Scientist: What is the target, and where does the binder sit?

Colleague: It is acyl carrier protein, which carries growing chains during fatty acid synthesis. The binder, an antibody Fv, covers a mostly helical site where acidic side chains surround a hydrophobic patch.

Scientist: The target sequence is: MENIEQRVKKIVAEQLGVNESEIKNESSFVDDLGADSLDTVELVMALEEEFECEIPDEEAEKITTVQQAIDYVNAHLKK

The starting design is: VH: QVQLQESGPGLVKPSETLSLTCTVSGFSLKYHFWHWVRQAPGKGLEWLGVINSIGRTYYNTPFTSRLTISVDTSKNQFSLKLSSVTAADTAVYYCARTFRSAFDHWGQGTLVTVSS VL: EIVLTQSPDFQSVTPKEKVTITCRASQSVSGPVHWYQQKPDQSPKLLIKHTSELQSGIPSRFSGSGSGTDFTLTINSLEAEDAATYYCQQSDSLSITFGQGTKLEIK

The predicted pose of the binder on its target:
Amino acid sequence: MENIEQRVKKIVAEQLGVNESEIKNESSFVDDLGADSLDTVELVMALEEEFECEIPDEEAEKITTVQQAIDYVNAHLKK
Amino acid sequence: QVQLQESGPGLVKPSETLSLTCTVSGFSLKYHFWHWVRQAPGKGLEWLGVINSIGRTYYNTPFTSRLTISVDTSKNQFSLKLSSVTAADTAVYYCARTFRSAFDHWGQGTLVTVSS
Amino acid sequence: EIVLTQSPDFQSVTPKEKVTITCRASQSVSGPVHWYQQKPDQSPKLLIKHTSELQSGIPSRFSGSGSGTDFTLTINSLEAEDAATYYCQQSDSLSITFGQGTKLEIK
Repeated sequence: MENIEQRVKKIVAEQLGVNESEIKNESSFVDDLGADSLDTVELVMALEEEFECEIPDEEAEKITTVQQAIDYVNAHLKK
Repeated sequence: QVQLQESGPGLVKPSETLSLTCTVSGFSLKYHFWHWVRQAPGKGLEWLGVINSIGRTYYNTPFTSRLTISVDTSKNQFSLKLSSVTAADTAVYYCARTFRSAFDHWGQGTLVTVSS
Repeated sequence: EIVLTQSPDFQSVTPKEKVTITCRASQSVSGPVHWYQQKPDQSPKLLIKHTSELQSGIPSRFSGSGSGTDFTLTINSLEAEDAATYYCQQSDSLSITFGQGTKLEIK
């Protein structure tokens, strides 16, 4: 069973069309991985779908790096 | 292989609710984004809104009070309801999918006429 | 809301000629612009994604470019089958808009 970090990176790779091996935890979606503003919205929606957690718009605005996505999922994962 | 097909009544009376369903075949609703776009006769394309497979929606601002988009993953379908319609809502309605903001798959479209 | 204005609205063109369609945004767009072809009584078809990337299955005579407020679709050697209406599209977060369309007819 893959850990949360691995699952987040797979979603990011699929949603942004990048190679999973090129994703670092500190990678910025926009600056490092080439996302535009709609890509980041769609990425957040895909994370909600994968982890079955809600990410309100105000929290989604704060999630700009892979590590921030991992941290949010860890803090809000349903048991 | 991925196919989207709109269905629903082609004629709706003014002030009533327009209701359409998009059936997706050959592909799961998960991890993609599902839209409604319309085109009035002789006019351009107008985006209405989007839904994902867990029901999160975003609507184009003029439609926020009248539009509901919903999803039924067991049937691999998503749906549109537009309330209080007028003749201005007469259009071909398309369901469509995006990936990285581009509409890469479209249904064939269905004409809905709003008339007494 | 970002308004996309295409130019021209209509053009009658000769086969084999180069055609350029412009799409001008009312303010700078940070994201890419996409282009669609729509033939009569058909659904739109994606031609160019992410400003300049040719969609799979689309002939190489189509190309796109642009940034900021100005974007173009180019058909390098027009063919009869290219008679259609063309739309540009942008996304700014939760706001998706299309240009008004450019209709091309063959002389």

Colleague: Binder residues are marked HC or LC for heavy or light chain, unmarked residues are the target's, and numbering is sequential along each chain. All structures and outcomes here are computed predictions, not measurements.

Scientist: LC L94 rests against V41. Does LC L94→F favour or disfavour binding?

Colleague: It is predicted to favour binding, and this mutant becomes the running best. The ring finds no stable contact in this model, though HC R100 now presses against D39 and HC S101 hydrogen-bonds to D36. The benefit may be indirect.

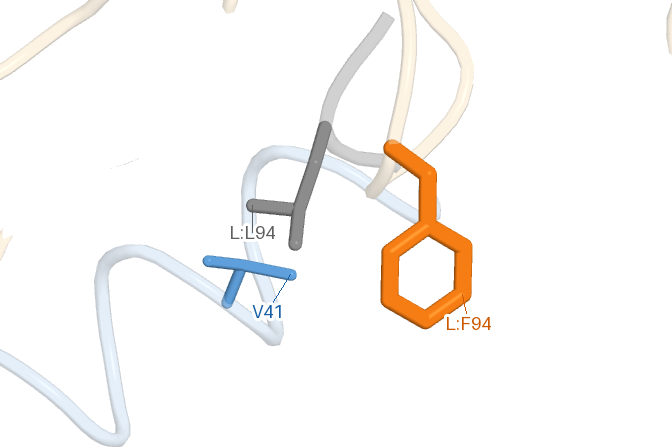
LC L94→F beside V41, with the old side chain gray, the new one orange and target residues blue. These views use one predicted model apiece and draw its polar contacts as dashes; the text goes by what most predictions agree on, which may be fewer bonds.

Scientist: LC G31 grazes D36, and the LC S93 backbone hydrogen-bonds to S37. Would LC G31→D together with LC S93→G hurt binding?

Colleague: No, the pair is predicted to help, and both are kept. LC G93 retains the backbone bond. LC D31 lies against D36 and S37 and hydrogen-bonds to the side chain and backbone of S37. Those bonds may outweigh repulsion from D36, but this mutant alone cannot separate the replacements.

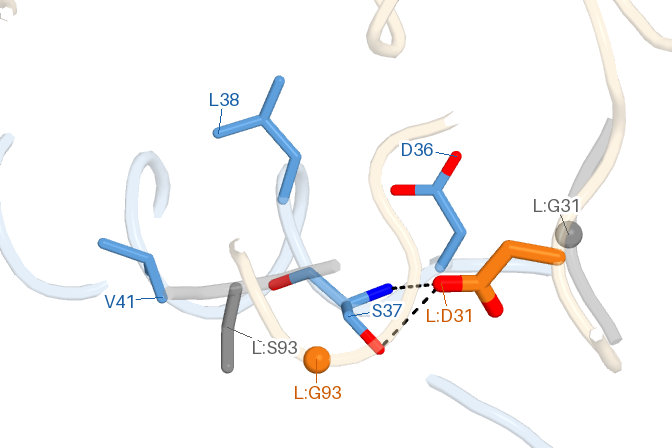
LC G31→D and LC S93→G with D36, S37, L38 and V41.

Scientist: LC D31 now holds S37. How should the reversal, LC D31→G, rank against the running best?

Colleague: Below it in predicted binding, so the aspartate stays. Glycine loses the S37 bonds and only brushes D36. This isolates the aspartate's contribution, suggesting that well-placed hydrogen bonds can pay for a nearby like charge.

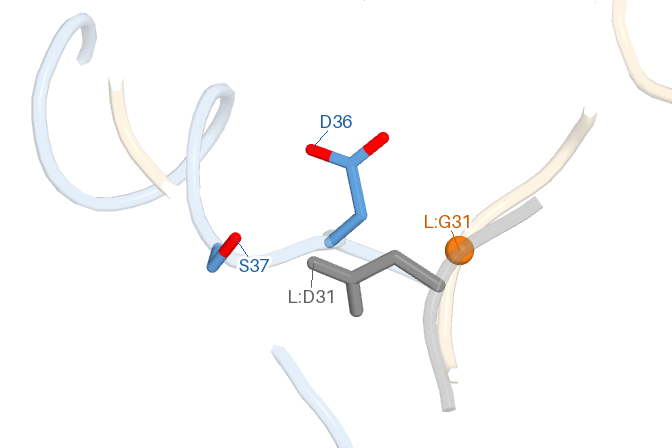
LC D31→G with D36 and S37.

Scientist: HC R100 forms a salt bridge with D39, lies against L16 and D39, and hydrogen-bonds to the backbones of L16 and G34. Is HC R100→S neutral?

Colleague: No, it is predicted to be highly detrimental, and arginine stays. The mutant cannot be placed reliably on the target, so its contacts are unknown. Serine presumably lacks both the reach and the charge to anchor there.

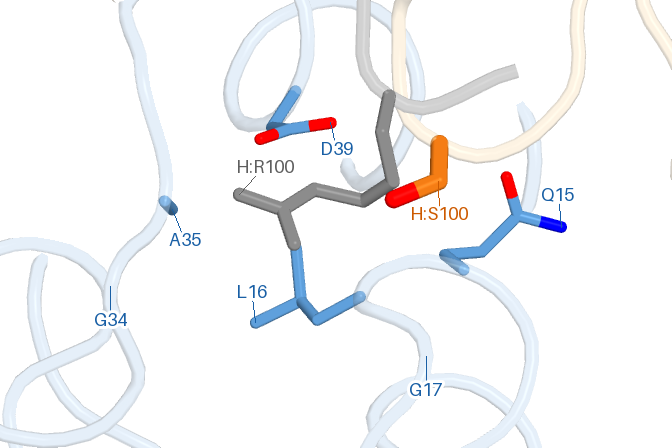
HC R100→S with L16, G34 and D39.

Scientist: HC T98 hydrogen-bonds to E42. Does HC T98→V weaken or strengthen the grip?

Colleague: It strengthens the predicted grip and is carried forward. Valine only skims L38 and E42, while HC H35 takes over bonding to E42. Packing of HC I54 on E48 and HC Y58 on V41 is lost. Perhaps a similarly shaped nonpolar residue fits better once histidine satisfies the acid.

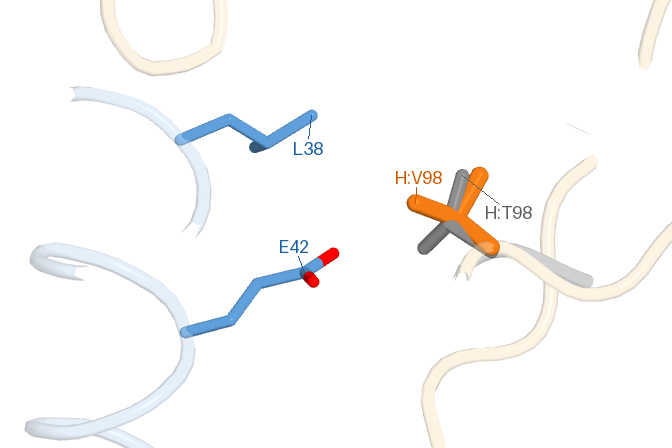
HC T98→V with L38 and E42.

Scientist: LC G93 bonds to S37 through its backbone. Does LC G93→R favour or disfavour binding?

Colleague: Neither, by prediction, so glycine stays. Arginine keeps that bond and reaches V41, and HC F33 gains contact with Q15. A backbone bond probably depends little on the side chain here.

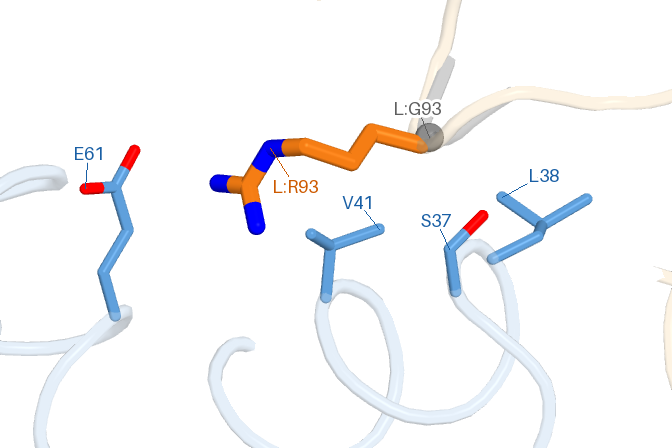
LC G93→R with S37, L38, V41 and E61.

Scientist: HC I54 leans on E49. Would HC I54→S hurt how the binder sticks?

Colleague: No, no real effect is expected, and isoleucine stays. Serine hardly reaches E49. The HC H35 bond to E42 disappears, as does packing of HC F33 on A46 and LC I96 on L38. The contacts don't explain why these losses are tolerated.

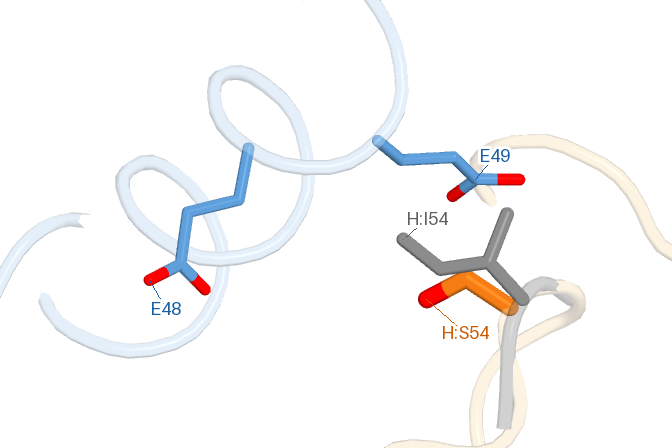
HC I54→S with E48 and E49.

Scientist: LC D92 only brushes S37. Where does LC D92→N rank against the running best?

Colleague: Level with it in the predictions, so it is not adopted. Asparagine touches S37 just as lightly, suggesting that removing this peripheral charge achieves little by itself.

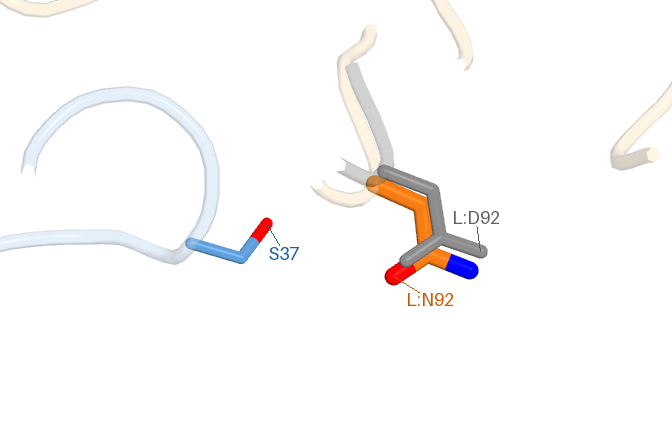
LC D92→N beside S37.

Scientist: Back at HC R100, which holds L16, G34 and D39, is HC R100→D a neutral replacement?

Colleague: No, predicted binding is far worse, and it is dropped. Aspartate puts a negative charge beside D39. HC S101 gains a bond to D39, but HC Y31 loses I11, HC F33 loses A46 and HC H35 loses E42. Attraction has probably become repulsion, on top of the lost backbone bonds.

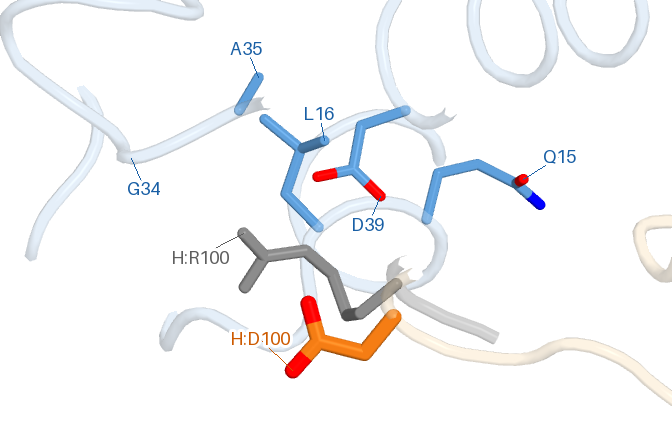
HC R100→D with L16, G34 and D39.

Scientist: HC Y31 lies against I11, E49 and E50, hydrogen-bonding to E50 and, through its backbone, to Q15 and E49. LC S91 touches L38. Do HC Y31→T and LC S91→Y together weaken or strengthen the grip?

Colleague: They weaken the modelled grip, and neither is kept. HC T31 merely grazes Q15. LC Y91 contacts L38 and D36 and bonds to the latter, while LC D31 loses its D36 packing. HC N52, HC S53 and HC R56 gain contacts too. Losing the HC Y31 network may outweigh these gains, but neither replacement is tested alone.

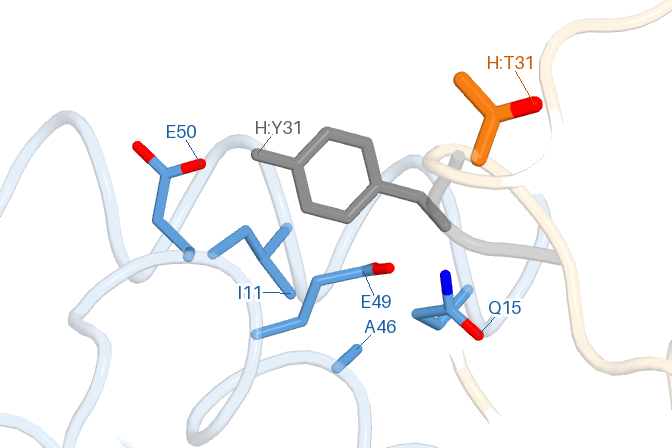
HC Y31→T with I11, Q15, E49 and E50.

Scientist: HC R56 rests on M45 and forms salt bridges with E48 and D57, while LC G93 bonds to S37. Does HC R56→K with LC G93→N favour or disfavour binding?

Colleague: It is predicted to do neither, so the running best stands. Lysine lies against M45 and E48 and bridges only to E48. Asparagine keeps the backbone bond and adds V41 contact. Both may be tolerated, or their effects may cancel.

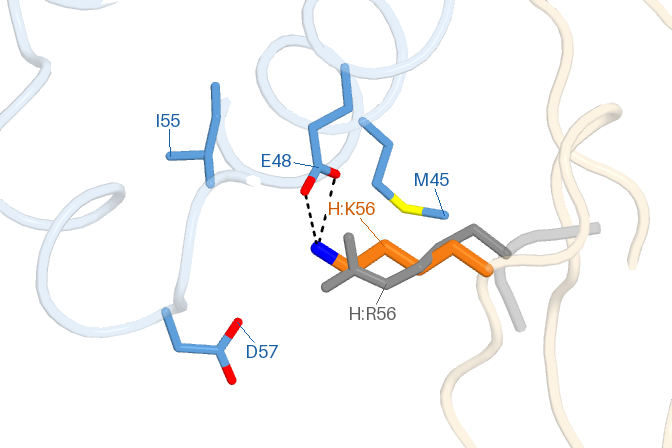
HC R56→K with M45, E48, I55 and D57.

Scientist: In the running best, LC F94 now nestles against L38, V41, E42 and M45. Would LC F94→N hurt?

Colleague: Yes, it's predicted to hurt, so phenylalanine stays. Asparagine retains only V41, although HC F33 picks up Q15 and HC Y58 picks up V41. A small polar side chain probably covers this largely hydrophobic patch poorly.

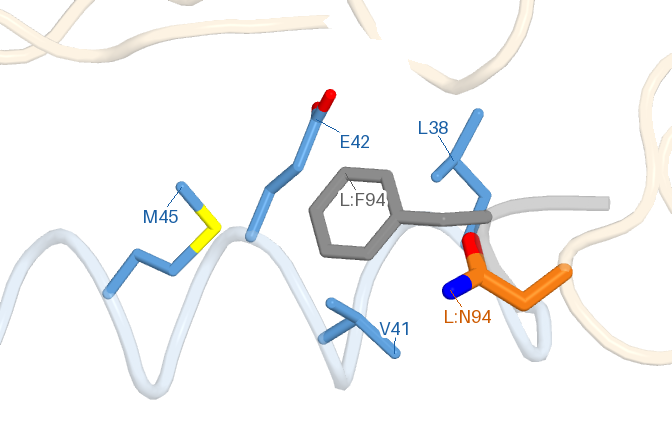
LC F94→N with L38, V41, E42 and M45.

Scientist: How should HC R100→Q rank, replacing the arginine that grips L16, G34 and D39?

Colleague: Below the running best in computed binding, so arginine remains. Glutamine only skims E14 through G17, D39 and E42. HC F33, HC N52 and HC I54 gain contacts, while HC Y31 loses I11 and HC H35 loses E42. A fairly long polar side chain apparently cannot replace arginine's charged, hydrogen-bonding tip.

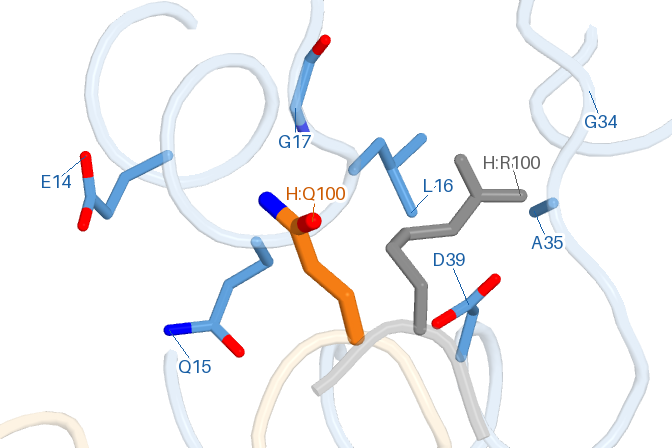
HC R100→Q with E14, Q15, L16, G17, G34 and D39.

Scientist: HC F99 makes only glancing contact with E14, Q15 and G17. Is HC F99→L neutral?

Colleague: No, it's predicted to be detrimental and is not kept. Leucine has no lasting target contact, and LC F94 loses E42 and M45, despite new contacts from HC K30, HC F33 and HC N52. The ring may support the shape of its loop, though the contacts don't establish that.

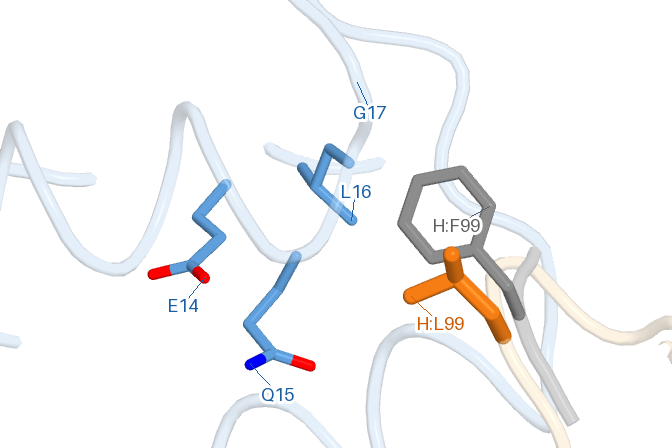
HC F99→L with E14, Q15, L16 and G17.

Scientist: LC D92 still just grazes S37. Does LC D92→Y weaken or strengthen the grip?

Colleague: It strengthens the predicted grip and is kept. Tyrosine also hardly touches S37. Elsewhere, HC F33 gains Q15, HC Y58 gains V41 and HC N52 bonds to the M45 backbone, while LC F94 loses E42 and M45. Since asparagine makes no difference here, an indirect effect of the ring seems likelier than charge removal alone.

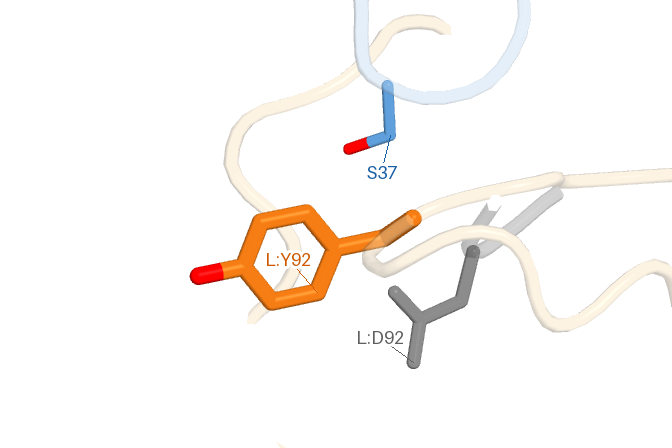
LC D92→Y beside S37.

Scientist: Which design is best overall?

Colleague: That last mutant, carrying HC T98→V, LC G31→D, LC D92→Y, LC S93→G and LC L94→F. Its predicted binding is far better than the starting design's, and its interface is modelled with confidence.

Its sequence is: VH: QVQLQESGPGLVKPSETLSLTCTVSGFSLKYHFWHWVRQAPGKGLEWLGVINSIGRTYYNTPFTSRLTISVDTSKNQFSLKLSSVTAADTAVYYCARVFRSAFDHWGQGTLVTVSS VL: EIVLTQSPDFQSVTPKEKVTITCRASQSVSDPVHWYQQKPDQSPKLLIKHTSELQSGIPSRFSGSGSGTDFTLTINSLEAEDAATYYCQQSYGFSITFGQGTKLEIK

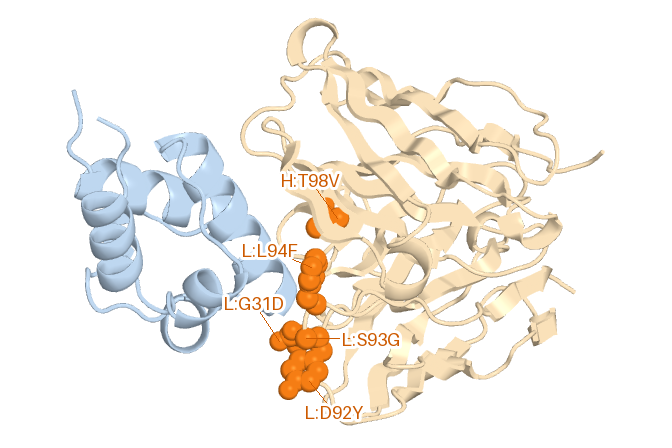
The final complex, with the target pale blue, the binder pale orange and side chains that differ from the start as orange spheres.

Scientist: What does this target want from a binder?

Colleague: Most clearly, the predictions favour arginine at HC 100, pairing with D39 and bonding to the L16 and G34 backbones. They also favour aspartate at LC 31 for bonding to S37, phenylalanine at LC 94 over L38 and V41, and valine at HC 98 with HC H35 serving E42. Aromatic rings are preferred at HC 99 and LC 92 despite little direct contact.

HC Y31 against I11, E49 and E50, HC F33 over M45, and a positive residue at HC 56 facing E48 also carry the modelled interface, though their separate contributions are untested. LC 93 and HC 54 appear tolerant.

The predictions argue against neutral or acidic replacements at HC 100, glycine at LC 31, a small polar residue at LC 94, leucine at HC 99, and HC Y31→T paired with LC S91→Y. Even on this acidic surface, the placement of a charge seems to matter more than simply making the binder more positive.